The target is an acyl carrier protein from Actinomycetes: MPAADPSLSTRLRGMSAGERERLLLDVVTECTSSVLGYHDPAELEPDLTFPEAGVDSLTATEIRGRIAARIGVPVPRARFDAGTTLAEAAVILAALVAEAHEASDV

The starting binder is a nanobody: QVQLQESGGGLVQPGGSLRLSCAASGSVSGLGWVGWYRQPPGKQREWVATIGVLGTINYADSVKGRFAISRDNAKNTVYLQMNDLKPEDTAVYYCNARDFLESSWGQGTQVTVSS

Computed backbone of the complex, before any changes:
């Protein structure tokens, strides 16, 4: 297993909004599948809500923590609710990344 | 849009090795999650291995210990090293990456294991 790619934050900074959403859906899917023990991430369809995928409050906290550690941006609980799908989470994360980049550039 | 191209297939004797490549091109800033699948003659496509953007690796039980998946981010390429090949590994091998809400598939590369 390769070590965590230290350039993930750099890749995200260089992407368009749409590219960020695409890559971040893959990040969400990977973190969610790892925490829940899925072997084939294709089982996690983008339009599933996190509860439909089997996520509860404990695993949701673990998933957000893993994502934050990998993208280098805080992932506040308040930005998500029980109706959020994996795809919607990717859109939210892309916005958080963009917000972080704007704050740094000031 | 992501475009994927598999290569490295061929004819090999039982016990042999092959290395498959899945190269991404198009407007993607890099590969995220990539899965390898195979379709044996007359059977449905089945999952083989996955490597995630964060480095998580999983294998189907039938290939565990014989196949190794890896990635080279600089080349936007994912590899499948296949060792100790058996006749039952004969299939068309496909790679798959998600393009947001839809899958992006390669054209496939044929692997034939025959004496």
């Amino acid at each position: 297993m390769p070590a965590a790619d230290p350039s993930l934050s750099t890749r995200l900074r260089g992407m368009s909004a749409g590219e960020r959403e695409r890559l971040l859906l893959d990040v969400v899917t990977e973190c969610t599948s790892s925490v829940l023990g899925y072997h084939d991430p294709a089982e996690l369809e983008p339009d599933l809500t996190f509860p439909e995928a089997g996520v509860d409050s404990l695993t949701a906290t673990e998933i957000r923590g893993r994502i934050a550690a990998r993208i280098g941006v805080p992932v506040p609980r308040a930005r998500f609710d029980a109706g959020t799908t994996l795809a919607e989470a990717a859109v939210i994360l892309a916005a958080l990344v963009a917000e972080a980049h704007e704050a740094s550039d000031v | 849009q992501v475009q994927l191209q598999e290569s490295g297939g061929g004819l090999v004797q039982p016990g042999g090795s092959l290395r498959l490549s899945c190269a991404a091109s198009g407007s993607v800033s890099g590969l995220g999650w990539v899965g390898w699948y195979r379709q044996p003659p007359g059977k449905q496509r089945e999952w083989v291995a996955t490597i995630g953007v964060l480095g998580t690796i999983n294998y189907a039980d039938s290939v565990k210990g014989r196949f190794a998946i890896s990635r080279d981010n600089a080349k936007n390429t994912v590899y499948l090293q296949m060792n100790d090949l058996k006749p039952e590994d004969t299939a068309v091998y496909y790679c798959n990456a998600r393009d947001f809400l839809e899958s992006s598939w390669g054209q496939g590369t044929q692997v034939t294991v025959s004496s």

The site combines a target helix, which presents acidic Asp26 and Glu30 among hydrophobic side chains, with the following stretch from His39 to Pro46. The binder meets it with all three CDR loops and part of its framework. Numbering is sequential along each chain and follows no antibody scheme. Every structure and change in binding here is computed, not measured. Each candidate is compared with the template, the best design so far.

The first candidate carries R98Y in CDR3, where Arg98 lies against the target's Leu25, Thr29 and Pro46 and hydrogen-bonds to Thr29. The result is a large predicted loss. No reliable binding pose emerges, so one can only suggest that a rigid ring fits poorly where the flexible arginine lay.

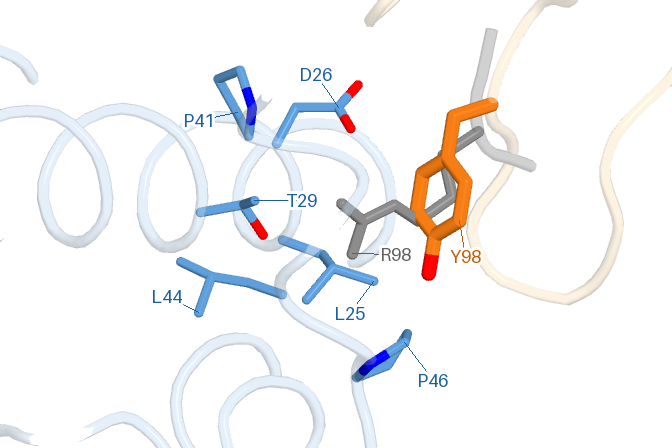
R98Y is shown with the old side chain in gray, the new one in orange, and target residues including Leu25, Thr29 and Pro46 in blue. The close-ups each come from a single predicted structure, whose polar contacts are dashed; the description keeps to bonds found in a majority of the models.

L54V shortens a CDR2 leucine that touches the target's Val27, Glu30 and Arg70, with backbone hydrogen bonds to the latter two. The predicted loss is again large. The pose is too uncertain to interpret, although valine may lack the necessary reach.

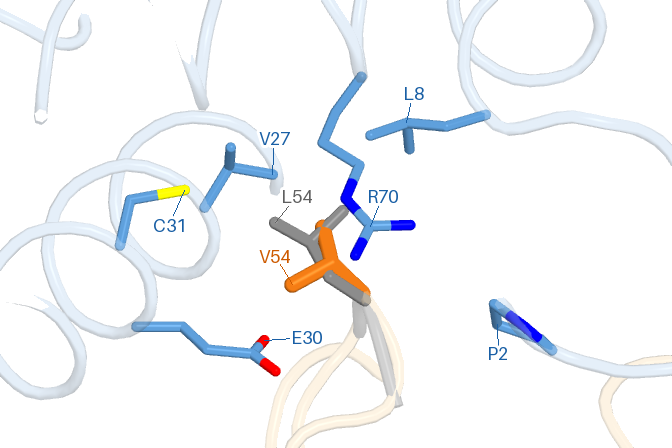
L54V is shown near target Leu8, Val27, Glu30 and Arg70.

In CDR1, S27H replaces a serine that only grazes the target's Arg22. Predicted binding is essentially unchanged, and the starting design remains the template. Histidine finds no lasting partner, probably because it lies outside the main interface.

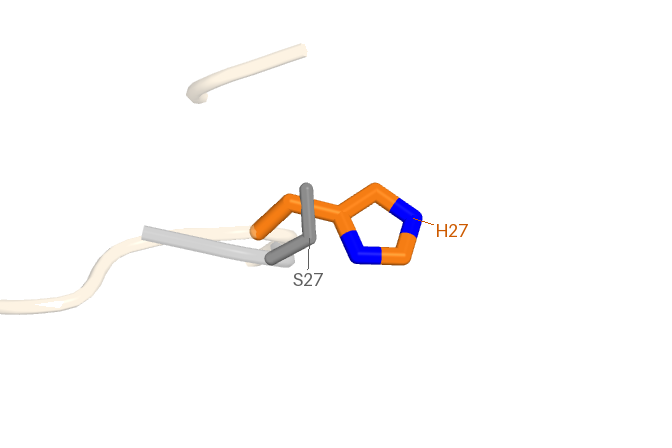
S27H is shown with the old binder superimposed on the new pose and no target residue close enough to draw.

W33I alters a CDR1 tryptophan that rests on the target's Asp26, Pro41 and Ala42 and makes a backbone hydrogen bond to Asp26. This brings a predicted gain, and the candidate becomes the template. Ile33 gives up that bond and Ala42, but contacts Asp26, Thr29, Glu30 and Pro41. A compact hydrophobic side chain seems to settle better between helix and loop.

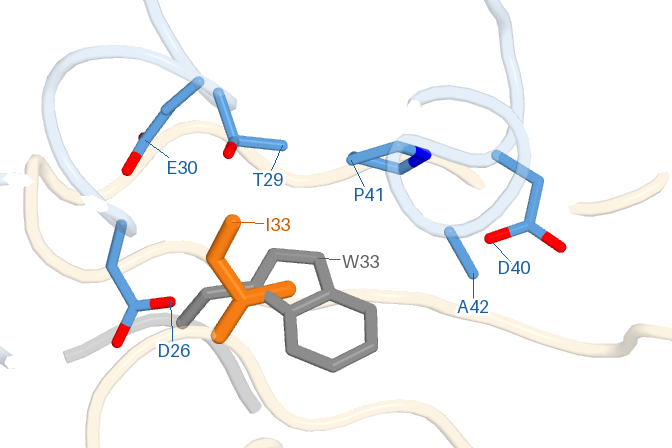
W33I is shown among target Asp26, Thr29, Glu30, Pro41 and Ala42.

The next candidate pairs G52Y with L54M in CDR2. Gly52 scarcely reaches the target's Glu30, while Leu54 meets Val27, Glu30 and Arg70. A predicted gain follows, and both mutations join W33I in the template.

Tyr52 lies against the target's Glu30, Ser33 and Pro41, hydrogen-bonding to Ser33 and the His39 backbone. Met54 extends to Leu8 but loses the backbone bond to Arg70. Elsewhere, binder Asn73 gains a hydrogen bond to target Asp5, and binder Arg98 loses its bond to Thr29. Filling unused space is a likely benefit, though neither mutation can be credited separately.

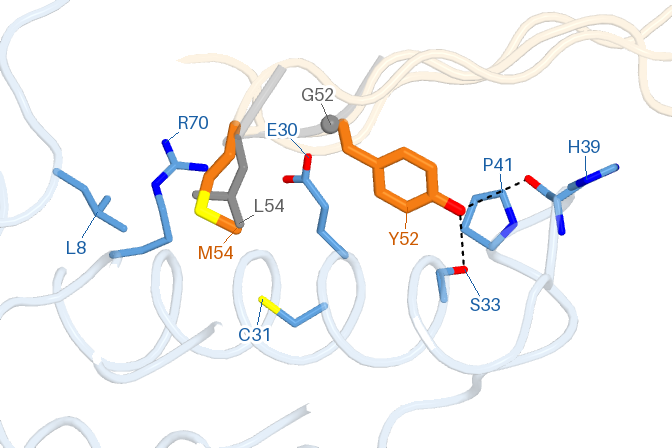
G52Y and L54M are shown with target Leu8, Glu30, Ser33, His39, Pro41 and Arg70.

T50I changes a CDR2 threonine that sits against the target's Pro41. It produces a large predicted loss. Ile50 still touches Pro41, and binder Tyr52 even adds contact with target Thr29, so the contacts do not explain the result. Threonine's smaller size or its hydroxyl may matter.

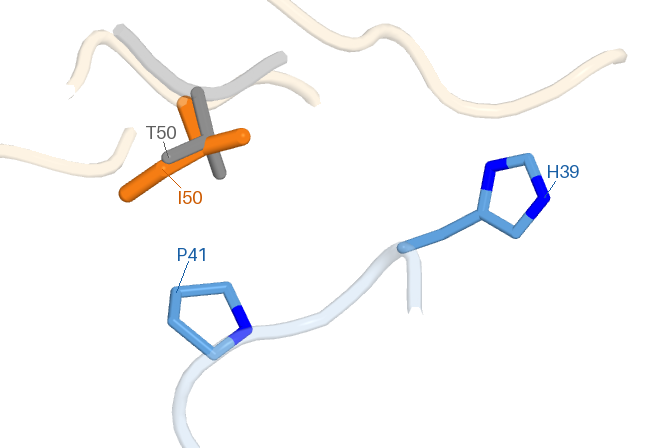
T50I is shown beside target His39 and Pro41.

S29G removes a CDR1 side chain that, in this template, just brushes the target's Glu19. The prediction hardly moves, and the mutation is not kept. Gly29 makes no persistent contact, which suggests that the serine contributes little.

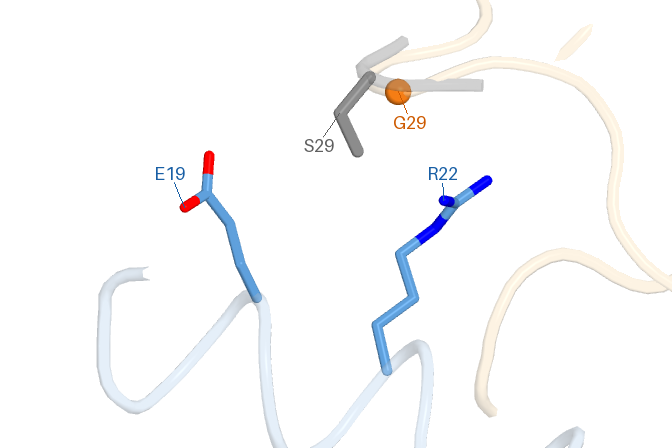
S29G is shown near target Glu19 and Arg22.

R98H returns to the CDR3 arginine, which now hydrogen-bonds to the backbone of the target's Pro41 and Leu44. The outcome is a predicted loss. His98 only skims the surface, and binder Asn73, Phe100 and Leu101 lose contact with target Asp5, Glu21 and Pro46, respectively. Histidine probably cannot match arginine's reach toward the backbone carbonyls.

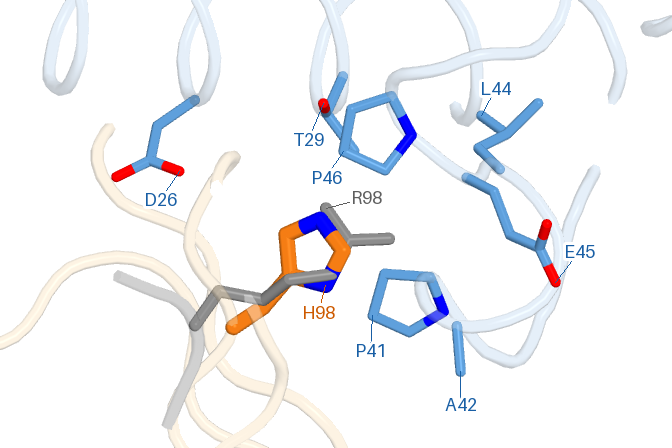
R98H is shown with target Asp26, Thr29, Pro41 and Leu44.

G55I and D99N arrive together. Gly55 in CDR2 makes a backbone hydrogen bond to the target's Glu30, while Asp99 in CDR3 lightly touches Arg22. The pair gives a predicted loss. Ile55 lacks the Glu30 bond, and Asn99 stays in marginal contact with Arg22. Binder Arg98 regains its bond to Thr29, while Asn73 loses its bond to Asp5. CDR2 may need glycine's backbone freedom, but removing the charge at position 99 could also contribute.

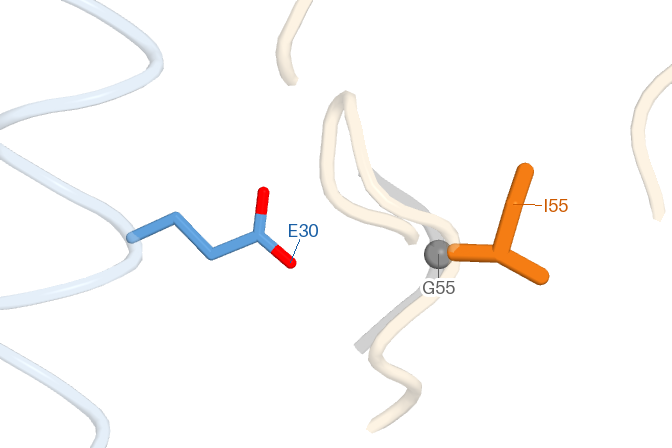
G55I is shown beside target Glu30.

T56R replaces a CDR2 threonine that nestles against the target's Glu30, hydrogen-bonding to it through both backbone and side chain. A large loss is predicted. Arg56 touches Glu30 and Ser34 and bonds to Ser33 and the Tyr38 backbone, but the hydrogen bonds to Glu30 disappear. A well-placed hydroxyl apparently serves this glutamate better than a nearby positive charge.

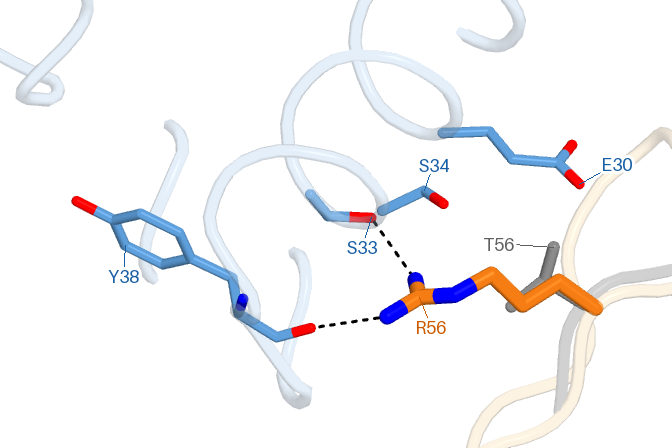
T56R is shown with target Glu30, Ser33, Ser34 and Tyr38.

Further along CDR2, N58R lengthens a residue that leans on the target's His39. This candidate shows a predicted loss. Arg58 makes only glancing contact with Ser34, Tyr38 and His39, and binder Asn73 loses its bond to Asp5. The shorter asparagine likely fits closer to the target loop.

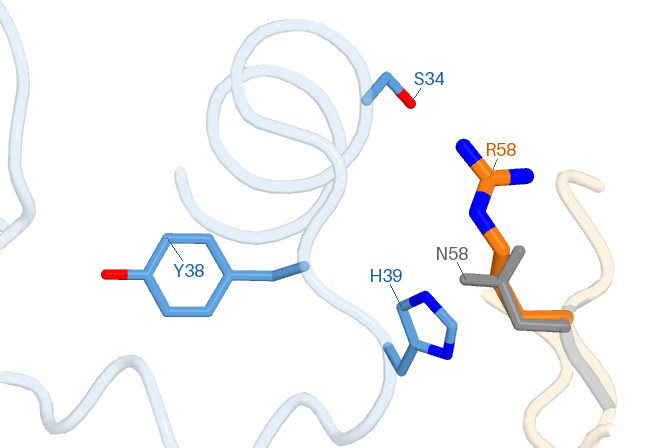
N58R is shown near target Ser34, Tyr38 and His39.

Another candidate combines T50I with R98I, changing the threonine beside the target's Pro41 and the arginine that bonds to the Pro41 and Leu44 backbone. Together they cause a large predicted loss. There is no dependable pose to inspect. T50I alone already carries a large penalty, so the share due to R98I is unknown, although isoleucine's side chain cannot form hydrogen bonds.

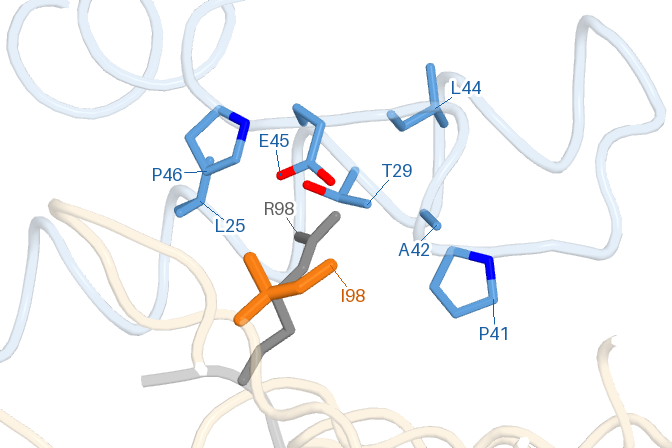
R98I is shown with target Leu25, Thr29, Pro41, Leu44 and Pro46.

D99W puts a bulky aromatic ring where Asp99 lightly touches the target's Arg22. The prediction is a loss. Trp99 rests against Arg22 and binder Tyr52 adds contact with Thr29, while Asn73 loses its bond to Asp5. Both candidates that remove Asp99 fall behind, suggesting that a negative charge near Arg22 is worth more than added packing.

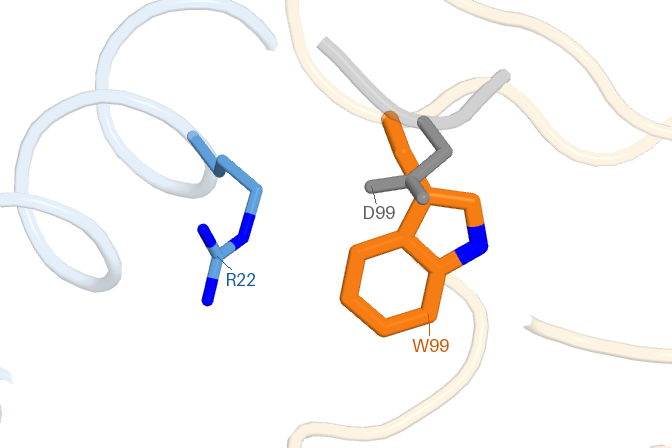
D99W is shown beside target Arg22.

F100Y adds a hydroxyl to a CDR3 ring lying across the target's Glu21, Arg22 and Leu25. It yields a predicted gain and enters the template. Tyr100 preserves those contacts and adds a hydrogen bond to Glu21, the likely source of the improvement.

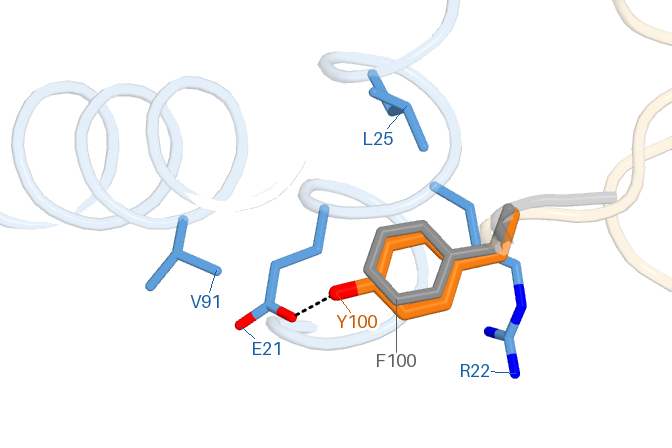
F100Y is shown with target Glu21, Arg22, Leu25 and Val91.

Y100T substitutes a smaller hydroxyl-bearing residue for the tyrosine that covers the target's Glu21, Arg22 and Leu25. Here the predicted loss is large. Thr100 retains only Arg22. Binder Asp99 also loses the salt bridge it makes with Arg22 in this template, and Leu101 leaves target Pro46. The ring appears to provide packing while steadying its CDR3 neighbors.

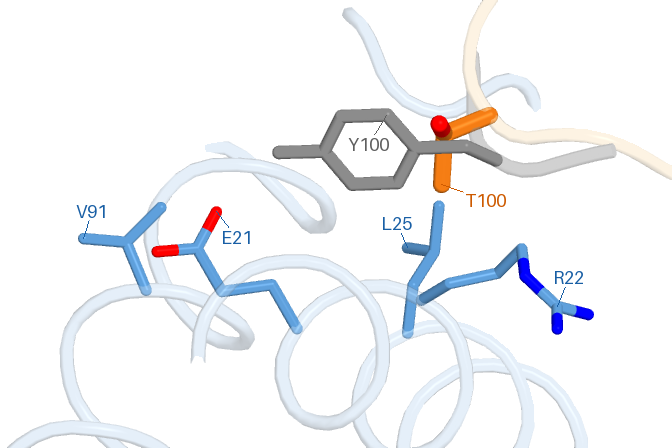
Y100T is shown near target Glu21, Arg22, Leu25 and Val91.

Y100K places a positive charge where the tyrosine hydrogen-bonds to the target's Glu21. A predicted loss results, and Tyr100 stays. Lys100 forms no salt bridge with Glu21 and only brushes Arg22 and Leu25, although binder Ser29 gains a hydrogen bond to Arg22. A flexible chain seems a poor substitute for the ring's broad face.

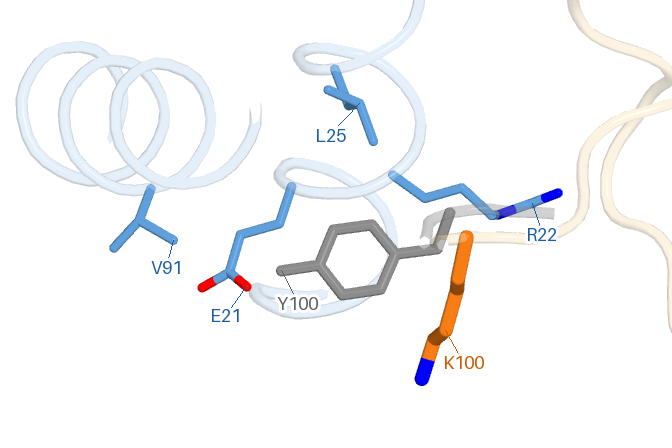
Y100K is shown among target Glu21, Arg22, Leu25 and Val91.

The best design carries W33I, G52Y, L54M and F100Y, with a confidently modelled interface and a large predicted gain over the start: QVQLQESGGGLVQPGGSLRLSCAASGSVSGLGIVGWYRQPPGKQREWVATIYVMGTINYADSVKGRFAISRDNAKNTVYLQMNDLKPEDTAVYYCNARDYLESSWGQGTQVTVSS

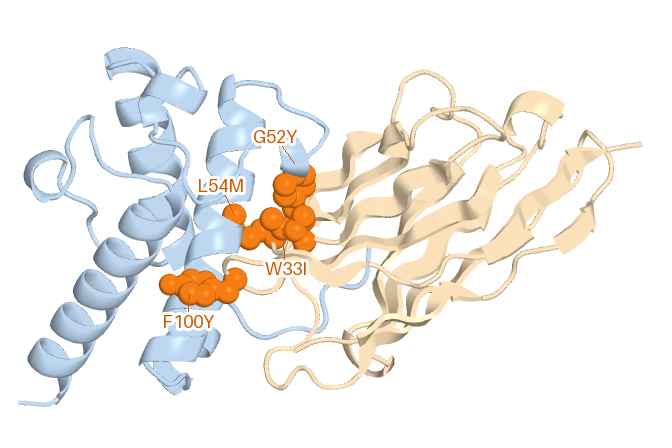
The whole final complex is shown with the target in pale blue, the binder in pale orange, and the side chains that differ from the start as orange spheres.

The predictions favor a binder that combines close packing with precisely placed hydrogen bonds. Between the target's helix and loop, that means compact Ile33 and small, polar Thr50 against Pro41. In CDR2, Val53 covers hydrophobic helix residues, while aromatic Tyr52 and long, flexible Met54, favored as a pair, reach target Ser33 and Leu8. The backbone of binder residues 53 to 56 and the Thr56 hydroxyl hold target Glu30.

Along the target loop, the preferred arrangement keeps framework Tyr37 and Trp47 at Asp40, Asn58 at His39, and Arg98 bonded to the backbone, with Leu101 on Pro46. It also places acidic Asp99 near target Arg22 and aromatic Tyr100 across Glu21 and Leu25. The changes tried at binder positions 27 and 29 matter little. The predictions argue against isoleucine at 50, valine at 54, replacing Arg98 or removing the ring at 100. They also discourage adding positive charge simply because the site is acidic: at positions 56, 58 and 100, it displaces specific contacts and brings a predicted loss.